Sequence changes in a nanobody directed at 5-hydroxyisourate hydrolase

The chosen site on 5-hydroxyisourate hydrolase poses a mixed chemical problem. Its strands and loops place leucines, which need burial, beside histidines, serines, threonines and an arginine, which need polar partners or water. Structures and outcomes here are computed, not measured, with each sequence change judged from a predicted interface.

Target sequence: MGRLTTHVLDTTHGLPGAEIKVELYKVNEDSTEKLATVLTNSDGRTDAPILAGNNFLPGKYQLVFYVADYYKSKGVELDGVPFLDDVVIRFGLDDPDAHYHVPLLVSPYSFSTYRGS

Starting nanobody: QVQLQESGGGLVQAGGSLRLSCAASGNIRRLILMGWYRQAPGKEREFVASIFLNGNTDYADSVKGRFTISRDNAKNTVYLQMNSLKPEDTAVYYCAVVPEPRSYDEDLRLYWGQGTQVTVSS

The two are predicted to dock like this:
Amino acid sequence: MGRLTTHVLDTTHGLPGAEIKVELYKVNEDSTEKLATVLTNSDGRTDAPILAGNNFLPGKYQLVFYVADYYKSKGVELDGVPFLDDVVIRFGLDDPDAHYHVPLLVSPYSFSTYRGS
Amino acid sequence: QVQLQESGGGLVQAGGSLRLSCAASGNIRRLILMGWYRQAPGKEREFVASIFLNGNTDYADSVKGRFTISRDNAKNTVYLQMNSLKPEDTAVYYCAVVPEPRSYDEDLRLYWGQGTQVTVSS
């Protein structure tokens, strides 16, 4: 059965991005529908897949990582309007039986993602 | 495991320049991130600069305009060109890399070098 997972690395501190709020949305033509809200755990992962089972359906989705709040909680001084506020990764889910791993390497001013195996 | 070998540290007068190098070897896959961190005596380790596989860079505010990070992917080597050095730049400089995990259950993490001392005299 297919599933959606993530893993966050905080490259500013060289540590897992722990206790970061992550939201999952289904993306429709002119709207988005929130499907899940999770926190990353002490390893920067989620304790369960963000999406799995019968709800794991082909479509467009987005993950929203609350990065500015995370860095503020770590005592990092950000601009009045942070450059990266929430990090949004919009992606496609095509194969309902595949594992989609969407990791995030993040700092206050840059991020990178890739489709993991 | 990944092994990291830093070089290029030393003593330099304020206003001078140094170039640090760090070569990665061992059982390594594509290095999606390479970077430099530093730790001064009595202080926490802090981020200096990083460079992604695609060439995108990030710098701490305290070094922007003075330091330049680059990488040679064929040699799995990252460089830090440090210009206009200040006494405040005195620290042990650590190389760090993030290899691409083979699967979701391998950790996405930094692997660290042993560090090289940089001392900037006034």
């Amino acid at each position: 059965m297919g599933r959606l997972t993530t893993h966050v690395l905080d490259t500013t501190h060289g540590l897992p991005g722990a206790e970061i709020k992550v939201e999952l949305y289904k993306v429709n033509e002119d709207s988005t529908e929130k499907l899940a809200t999770v926190l990353t755990n002490s390893d920067g992962r989620t304790d369960a897949p963000i999406l799995a089972g019968n709800n794991f359906l082909p479509g467009k989705y987005q993950l929203v990582f609350y990065v500015a709040d995370y860095y503020k909680s770590k005592g990092v001084e950000l601009d009045g309007v942070p450059f990266l506020d929430d990090v949004v990764i919009r992606f496609g889910l095509d194969d309902p039986d595949a594992h989609y791993h969407v990791p995030l390497l993040v700092s206050p001013y840059s991020f990178s993602t890739y489709r993991g195996s | 495991q990944v092994q990291l070998q830093e070089s290029g540290g030393g003593l330099v007068q304020a206003g001078g320049s140094l170039r640090l190098s760090c070569a990665a070897s061992g059982n390594i896959r594509r290095l999606i991130l390479m970077g430099w961190y530093r730790q001064a005596p009595g202080k926490e380790r802090e981020f200096v600069a990083s460079i992604f596989l695609n060439g995108n860079t990030d710098y701490a505010d305290s070094v922007k305009g003075r330091f330049t990070i680059s990488r040679d992917n064929a040699k799995n080597t990252v460089y830090l060109q440090m210009n206009s050095l200040k006494p405040e730049d005195t620290a042990v400089y650590y190389c760090a890399v993030v290899p691409e995990p083979r699967s979701y259950d391998e950790d996405l993490r930094l692997y660290w070098g042993q560090g090289t001392q940089v001392t900037v005299s006034s």

Numbering is sequential along each chain, not by an antibody scheme. Residues are the nanobody's unless marked as the target's. Each trial mutates the template, the best design so far.

Trial 1 introduces L33D, F52E, D107E and L110D. L33 (CDR1) and F52 (CDR2) both contact target L105, while in CDR3, D107 pairs with target R45 and L110 meets target G14. Predicted binding is greatly reduced. No reliable pose emerges, plausibly because three hydrophobic contact residues become charges that are costly to bury.

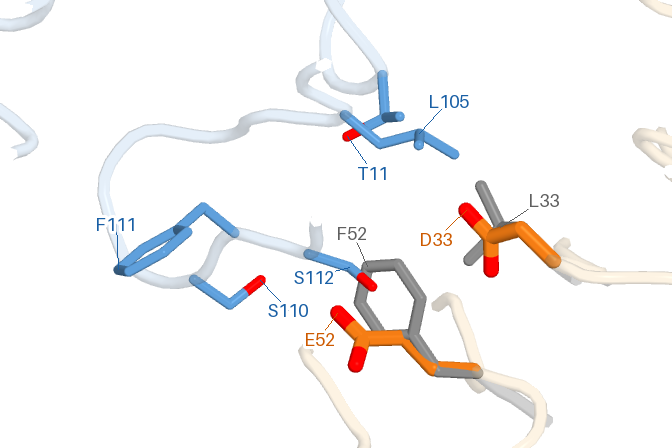
L33D and F52E overlaid on the earlier pose near target T11, L105 and S112, with old side chains gray, new ones orange and target residues blue. Each close-up shows one of several predicted models, with close polar atoms joined by dashes; the discussion ignores those that don't recur across predictions.

Trial 2 combines D58E, E106D and L110F. D58 (CDR2) hydrogen-bonds to target S107, E106 (CDR3) grazes target R45, and L110 contacts target G14. The variant is a better predicted binder and becomes the template. E58 also reaches target S110, the D106 backbone bonds to target R45, and F110 spreads over target L9, T11, G14 and L15. Broader burial and added hydrogen bonds may both contribute.

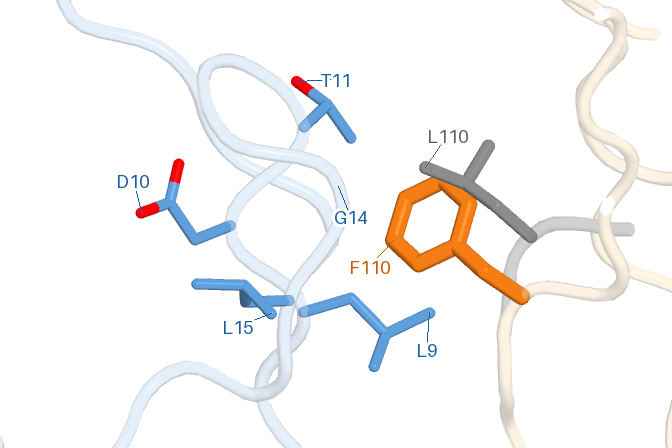
L110F with target L9, D10, T11, G14 and L15.

Trial 3 makes E58R, Y104W and D106K. E58 bonds to target S107 and S110, Y104 (CDR3) to target R3 and R45, and D106 to target R45. The set is predicted to be severely damaging. R58 and W104 find some new partners, but these bonds to target S107, R3 and R45 disappear. K106 makes no lasting contact, perhaps repelled by target R45.

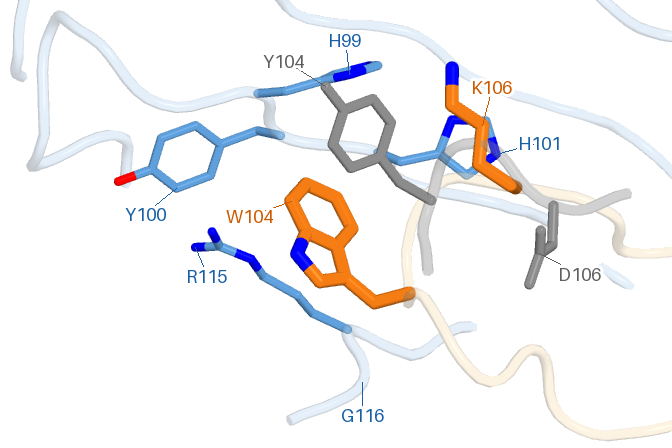
Y104W and D106K near target H99, H101, R115 and G116, with the old binder overlaid on the new pose.

Trial 4 shortens CDR3 side chains with V98A, P99A and L108V. V98 touches target L9, P99 has no stable partner, and L108 contacts target H7 and L9. Predicted binding is improved, and all three are carried forward. A98 makes little contact, and V108 keeps target L9 and a backbone bond to target H7. R30 and F52 gain target Y114, suggesting that the loops settle differently.

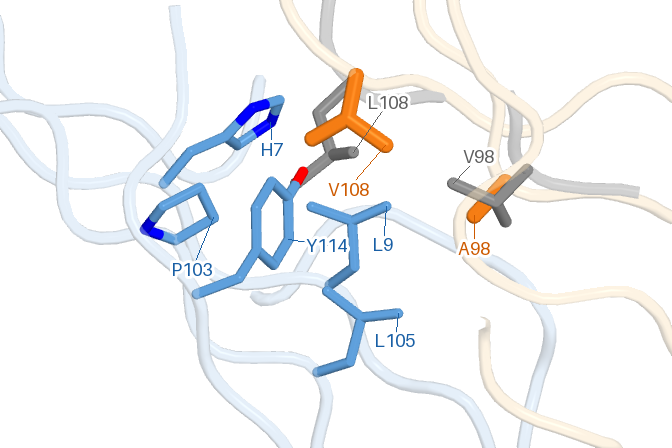
L108V and V98A with target H7, L9 and L105.

Trial 5 tests R29N, L33T, D107P and F110I. R29 (CDR1) brushes target S117, L33 contacts target L105, D107 binds target H7, R45 and H101, and F110 covers target L9 through T11, G14 and L15. The result is a much poorer predicted binder. No pose is dependable, possibly because both the carboxylate and the ring are gone.

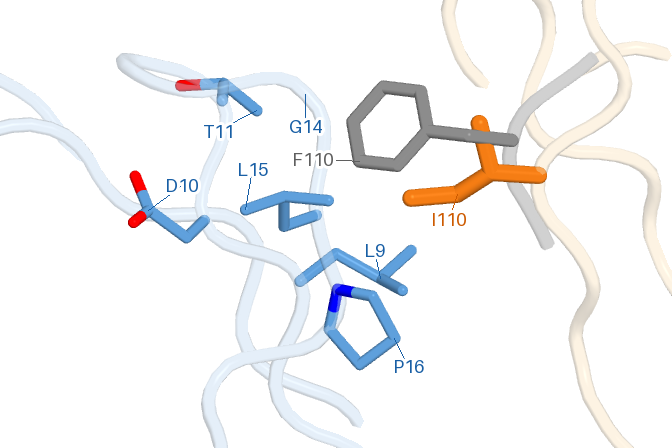
F110I with target L9, T11, G14 and L15.

Trial 6 applies R30T, I32Y, D105E and F110V. R30 and I32 in CDR1 rest against target Y114, D105 (CDR3) forms a salt bridge with target R45, and F110 covers the patch around target G14. Predicted binding is sharply reduced. The pose is uncertain, though valine is probably too small to replace the ring.

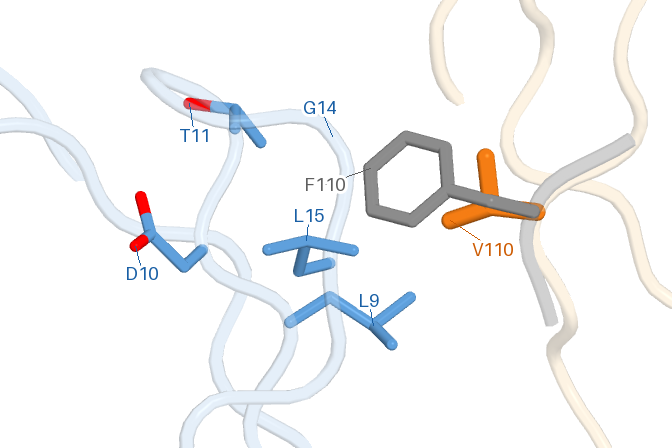
F110V with target L9, T11, G14 and L15.

Trial 7 comprises I32P, S103D and V108L. I32 contacts target L105 and Y114, S103 (CDR3) has no regular partner, and V108 meets target H7 and L9. The mutations are predicted to be tolerated, and the template stays. P32 keeps both contacts and D103 makes none. L108 adds a backbone bond to target R45, perhaps offset by D107 losing target H7.

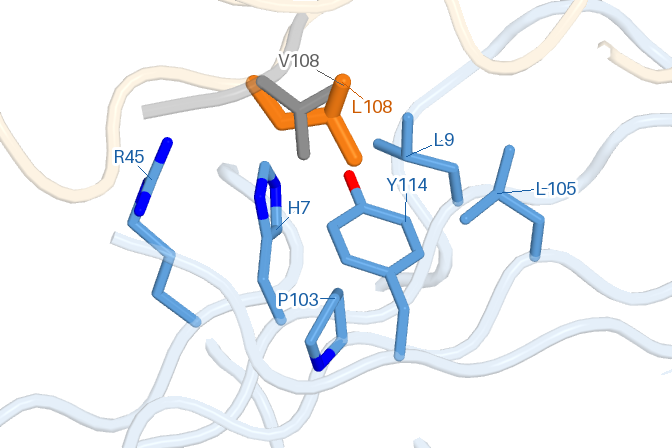
V108L with target H7, L9 and R45.

Trial 8 joins I32L and F52Y with V108L. I32 and F52 both touch target L105 and Y114, and V108 touches target L9. Predicted binding is essentially unchanged, and none is adopted. L32 keeps target Y114 and Y52 lies against target L105 and S112, so these conservative replacements seem to share the same surface.

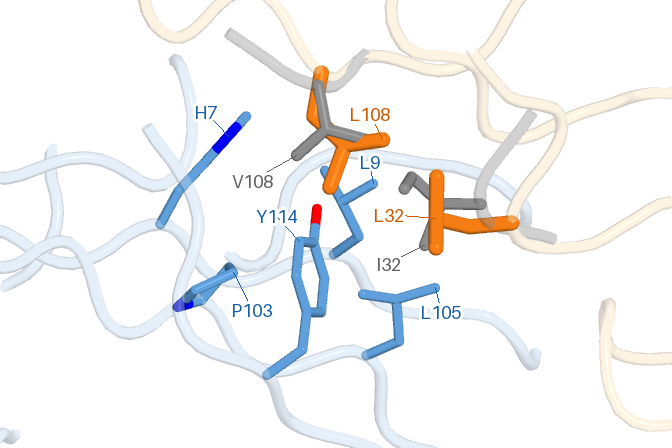
V108L and I32L with target L9, L105 and Y114.

In trial 9, F52T, D107S and F110H alter the contacts with target L105, R45 and the G14 patch, respectively. The combination is predicted to be highly damaging. T52 retains only target L105, S107 in the nanobody loses the salt bridge, and H110 shifts to target L15 and P16. Smaller or more polar side chains probably cover too little.

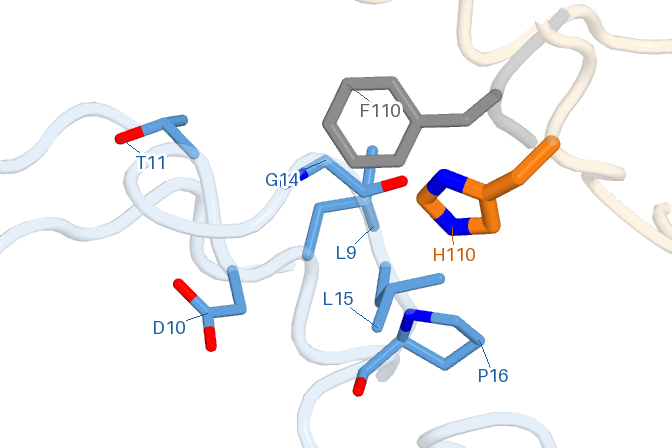
F110H with target G14, L15 and P16.

Trial 10 introduces L33E, F52Q, E100L and D105V. L33 and F52 contact target L105, E100 (CDR3) skims target Y114, and D105 pairs with target R45. This is a far poorer predicted binder. E33 moves to target T11, Q52 hardly engages, and L100 and V105 hold no contact. Uncovering target L105 and losing a salt bridge are likely costs.

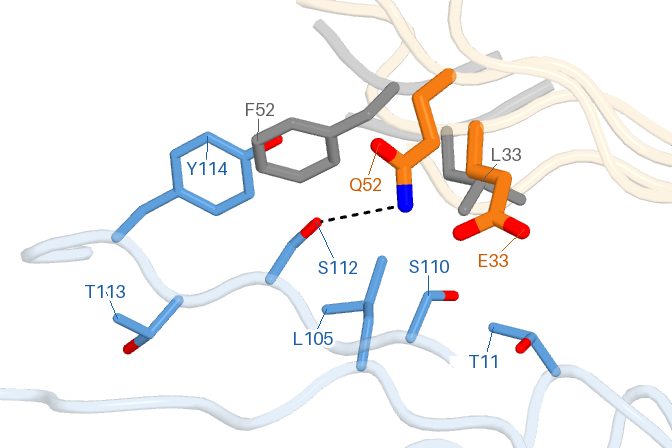
F52Q and L33E with target T11, L105, S110 and S112.

Trial 11 makes L33K, F52S, V108S and R109M. The first three positions cover target L105 or L9, while R109 (CDR3) sits near the like-charged target R45. Predicted binding is strongly reduced. No credible pose forms, and any relief of repulsion is presumably outweighed by the loss of three nonpolar side chains.

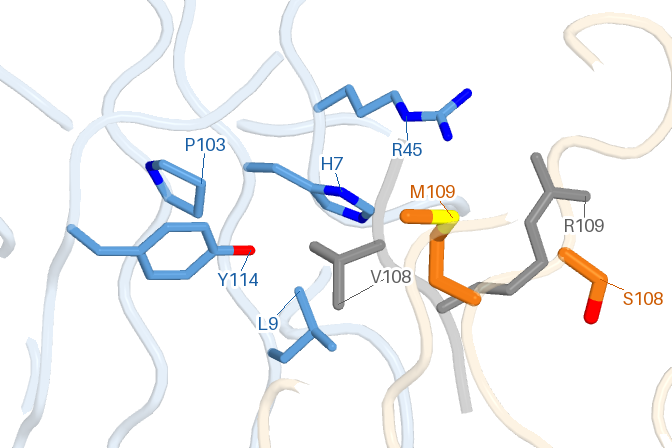
R109M and V108S overlaid on the earlier pose near target H7, L9 and R45.

Trial 12 tests L33Y, D106Y, V108Y and F110N. L33 contacts target L105, D106 grazes target S117, and V108 and F110 share target L9. The variant is a poorer predicted binder. All three tyrosines find contacts, but N110 scarcely meets the target, so the added rings apparently fail to make up for the one removed.

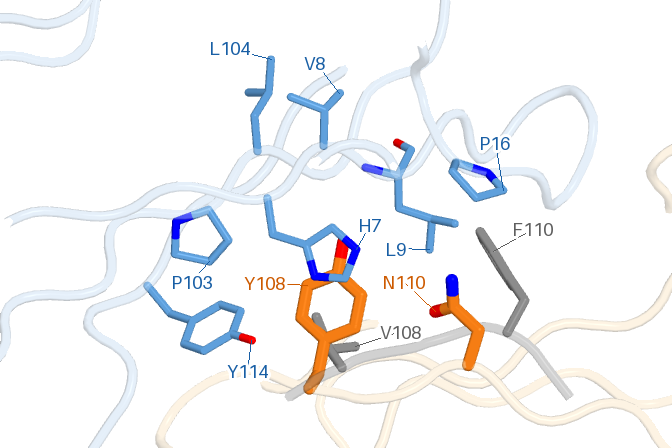
V108Y and F110N with target H7, L9 and P16.

Trial 13 exchanges aliphatic residues through L31I, I32L and V108L. L31 (CDR1) has no steady partner, I32 touches target L105 and Y114, and V108 touches target L9. Predicted binding is about the same, and the template is retained. L32 keeps target Y114 and L108 keeps target L9, consistent with little change in chemistry.

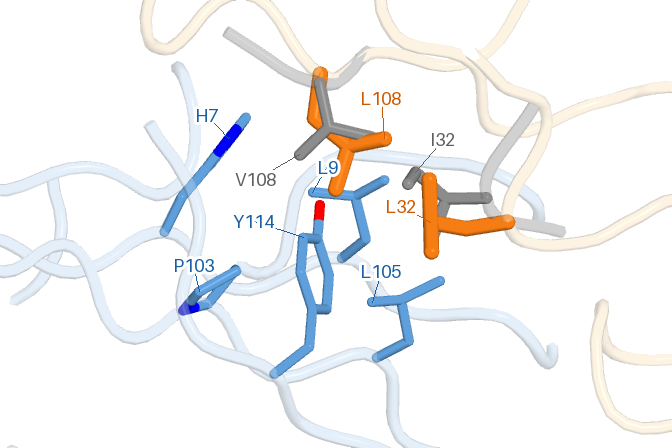
V108L and I32L with target H7, L9 and Y114.

Trial 14 combines I32V, L33W and E58Y. I32 and L33 contact target L105, and E58 bonds to target S107. The mutations are predicted to be damaging. W33 spans target T11 and L105, V32 keeps only target Y114, and Y58 trades its hydrogen bond for packing on target Y109. That lost bond or the bulk of tryptophan may be responsible.

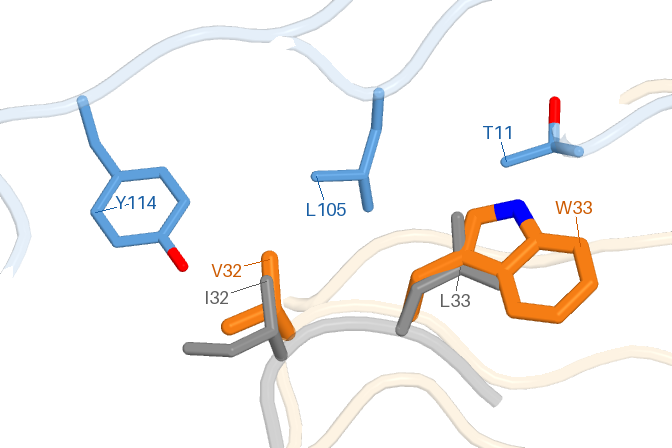
I32V and L33W with target T11, L105 and Y114.

Trial 15 applies I32P, L33Y and D107Y. I32 and L33 touch target L105, and D107 binds target H7, R45 and H101. Predicted binding is reduced. Y33 bonds to the backbone of target T11, but Y107 merely leans on target R45. Since I32P was tolerated in trial 7, the tyrosines are the likelier cause.

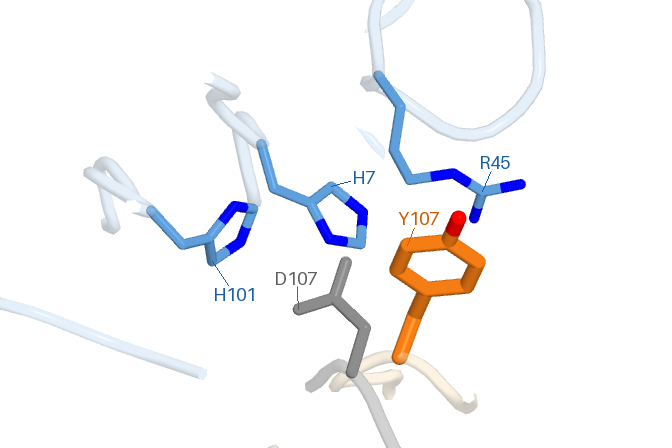
D107Y with target H7, R45 and H101.

Trial 16 brings together I32P, F52Y, P101L and V108L. I32 and F52 contact target L105 and Y114, P101 (CDR3) has no fixed partner, and V108 meets target H7 and L9. The set is predicted to be advantageous and becomes the template. P32 keeps target Y114, Y52 keeps target L105, and the L108 backbone adds target R45. L101 makes no steady contact, so contacts do not clearly explain the difference from trials 7 and 8. Removing this proline may let CDR3 rearrange.

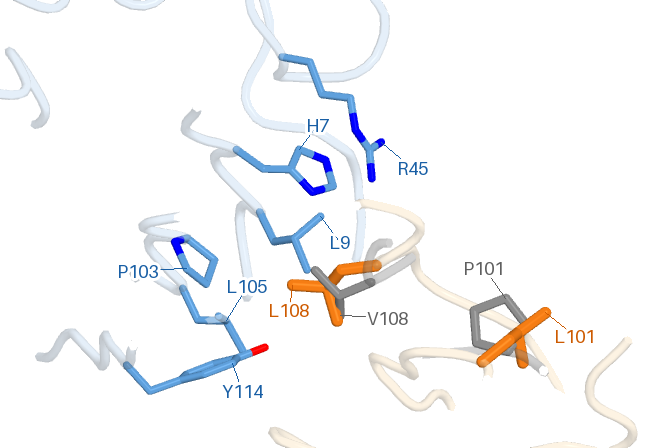
V108L and P101L with target H7, L9, R45 and Y114.

Trial 17 makes P32L, L101P, D106E and D107P. P32 touches target Y114, L101 is free, D106 now binds target R45, H101 and S117, and D107 only brushes target R45. Predicted binding is greatly reduced. E106 and P107 barely engage, and E100 loses its bond to target Y114. Two prolines and a longer acid may distort CDR3.

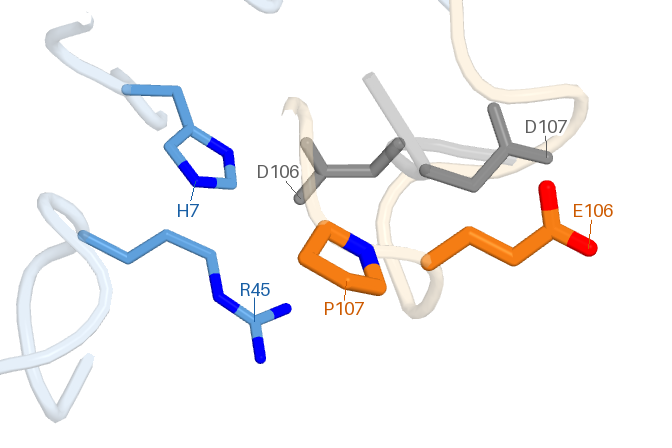
D106E and D107P near target H7 and R45, with the old binder overlaid on the new pose.

Trial 18 tests P32L, A98V and D106E. P32 contacts target Y114, A98 grazes target L9 and L105, and D106 binds target R45, H101 and S117. The outcome is a poorer predicted binder. L32 keeps target Y114 and V98 meets target L9, but E106 only packs against target H99 and H101. Although D107 regains a salt bridge, the longer acid apparently cannot reproduce the bonds of D106.

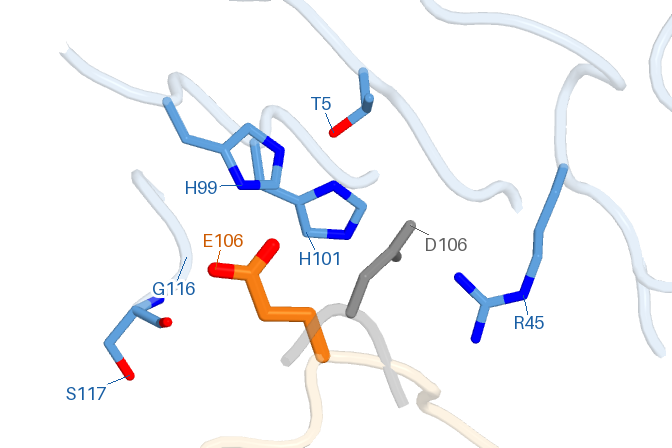
D106E with target R45, H99, H101 and S117.

The best design is that of trial 16, a far better predicted binder than the start, with a confidently modelled interface. It carries I32P, F52Y, D58E, V98A, P99A, P101L, E106D and L110F, with position 108 back to leucine.

Final nanobody: QVQLQESGGGLVQAGGSLRLSCAASGNIRRLPLMGWYRQAPGKEREFVASIYLNGNTEYADSVKGRFTISRDNAKNTVYLQMNSLKPEDTAVYYCAVAAELRSYDDDLRFYWGQGTQVTVSS

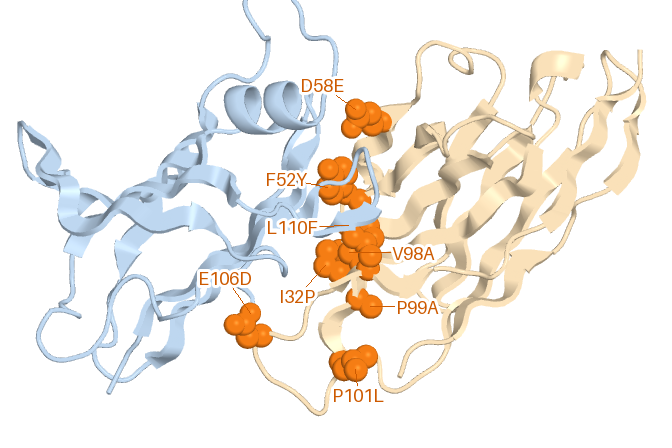
The final complex, with the target pale blue, the binder pale orange and side chains that differ from the start as orange spheres.

No mutation was tested alone, so preferences are inferred from combinations. The predictions favor phenylalanine at 110 over target L9, T11, G14 and L15, phenylalanine or tyrosine at 52 against target L105 and S112, leucine at 33 by target T11, and leucine or valine at 108 on target L9. Position 32, beside target Y114, accepts proline, isoleucine or leucine. Among polar contacts, they favor aspartate at 106 and 107 near target R45 and H101, and glutamate at 58 for target S107 and S110. Framework Y37 and W112, never mutated, bond to the target backbone at T11 and G14. The predictions disfavor charged or small polar residues at 33, 52, 108 and 110, large rings at 33, and replacement of the acids at 58 and 106 with basic or aromatic residues.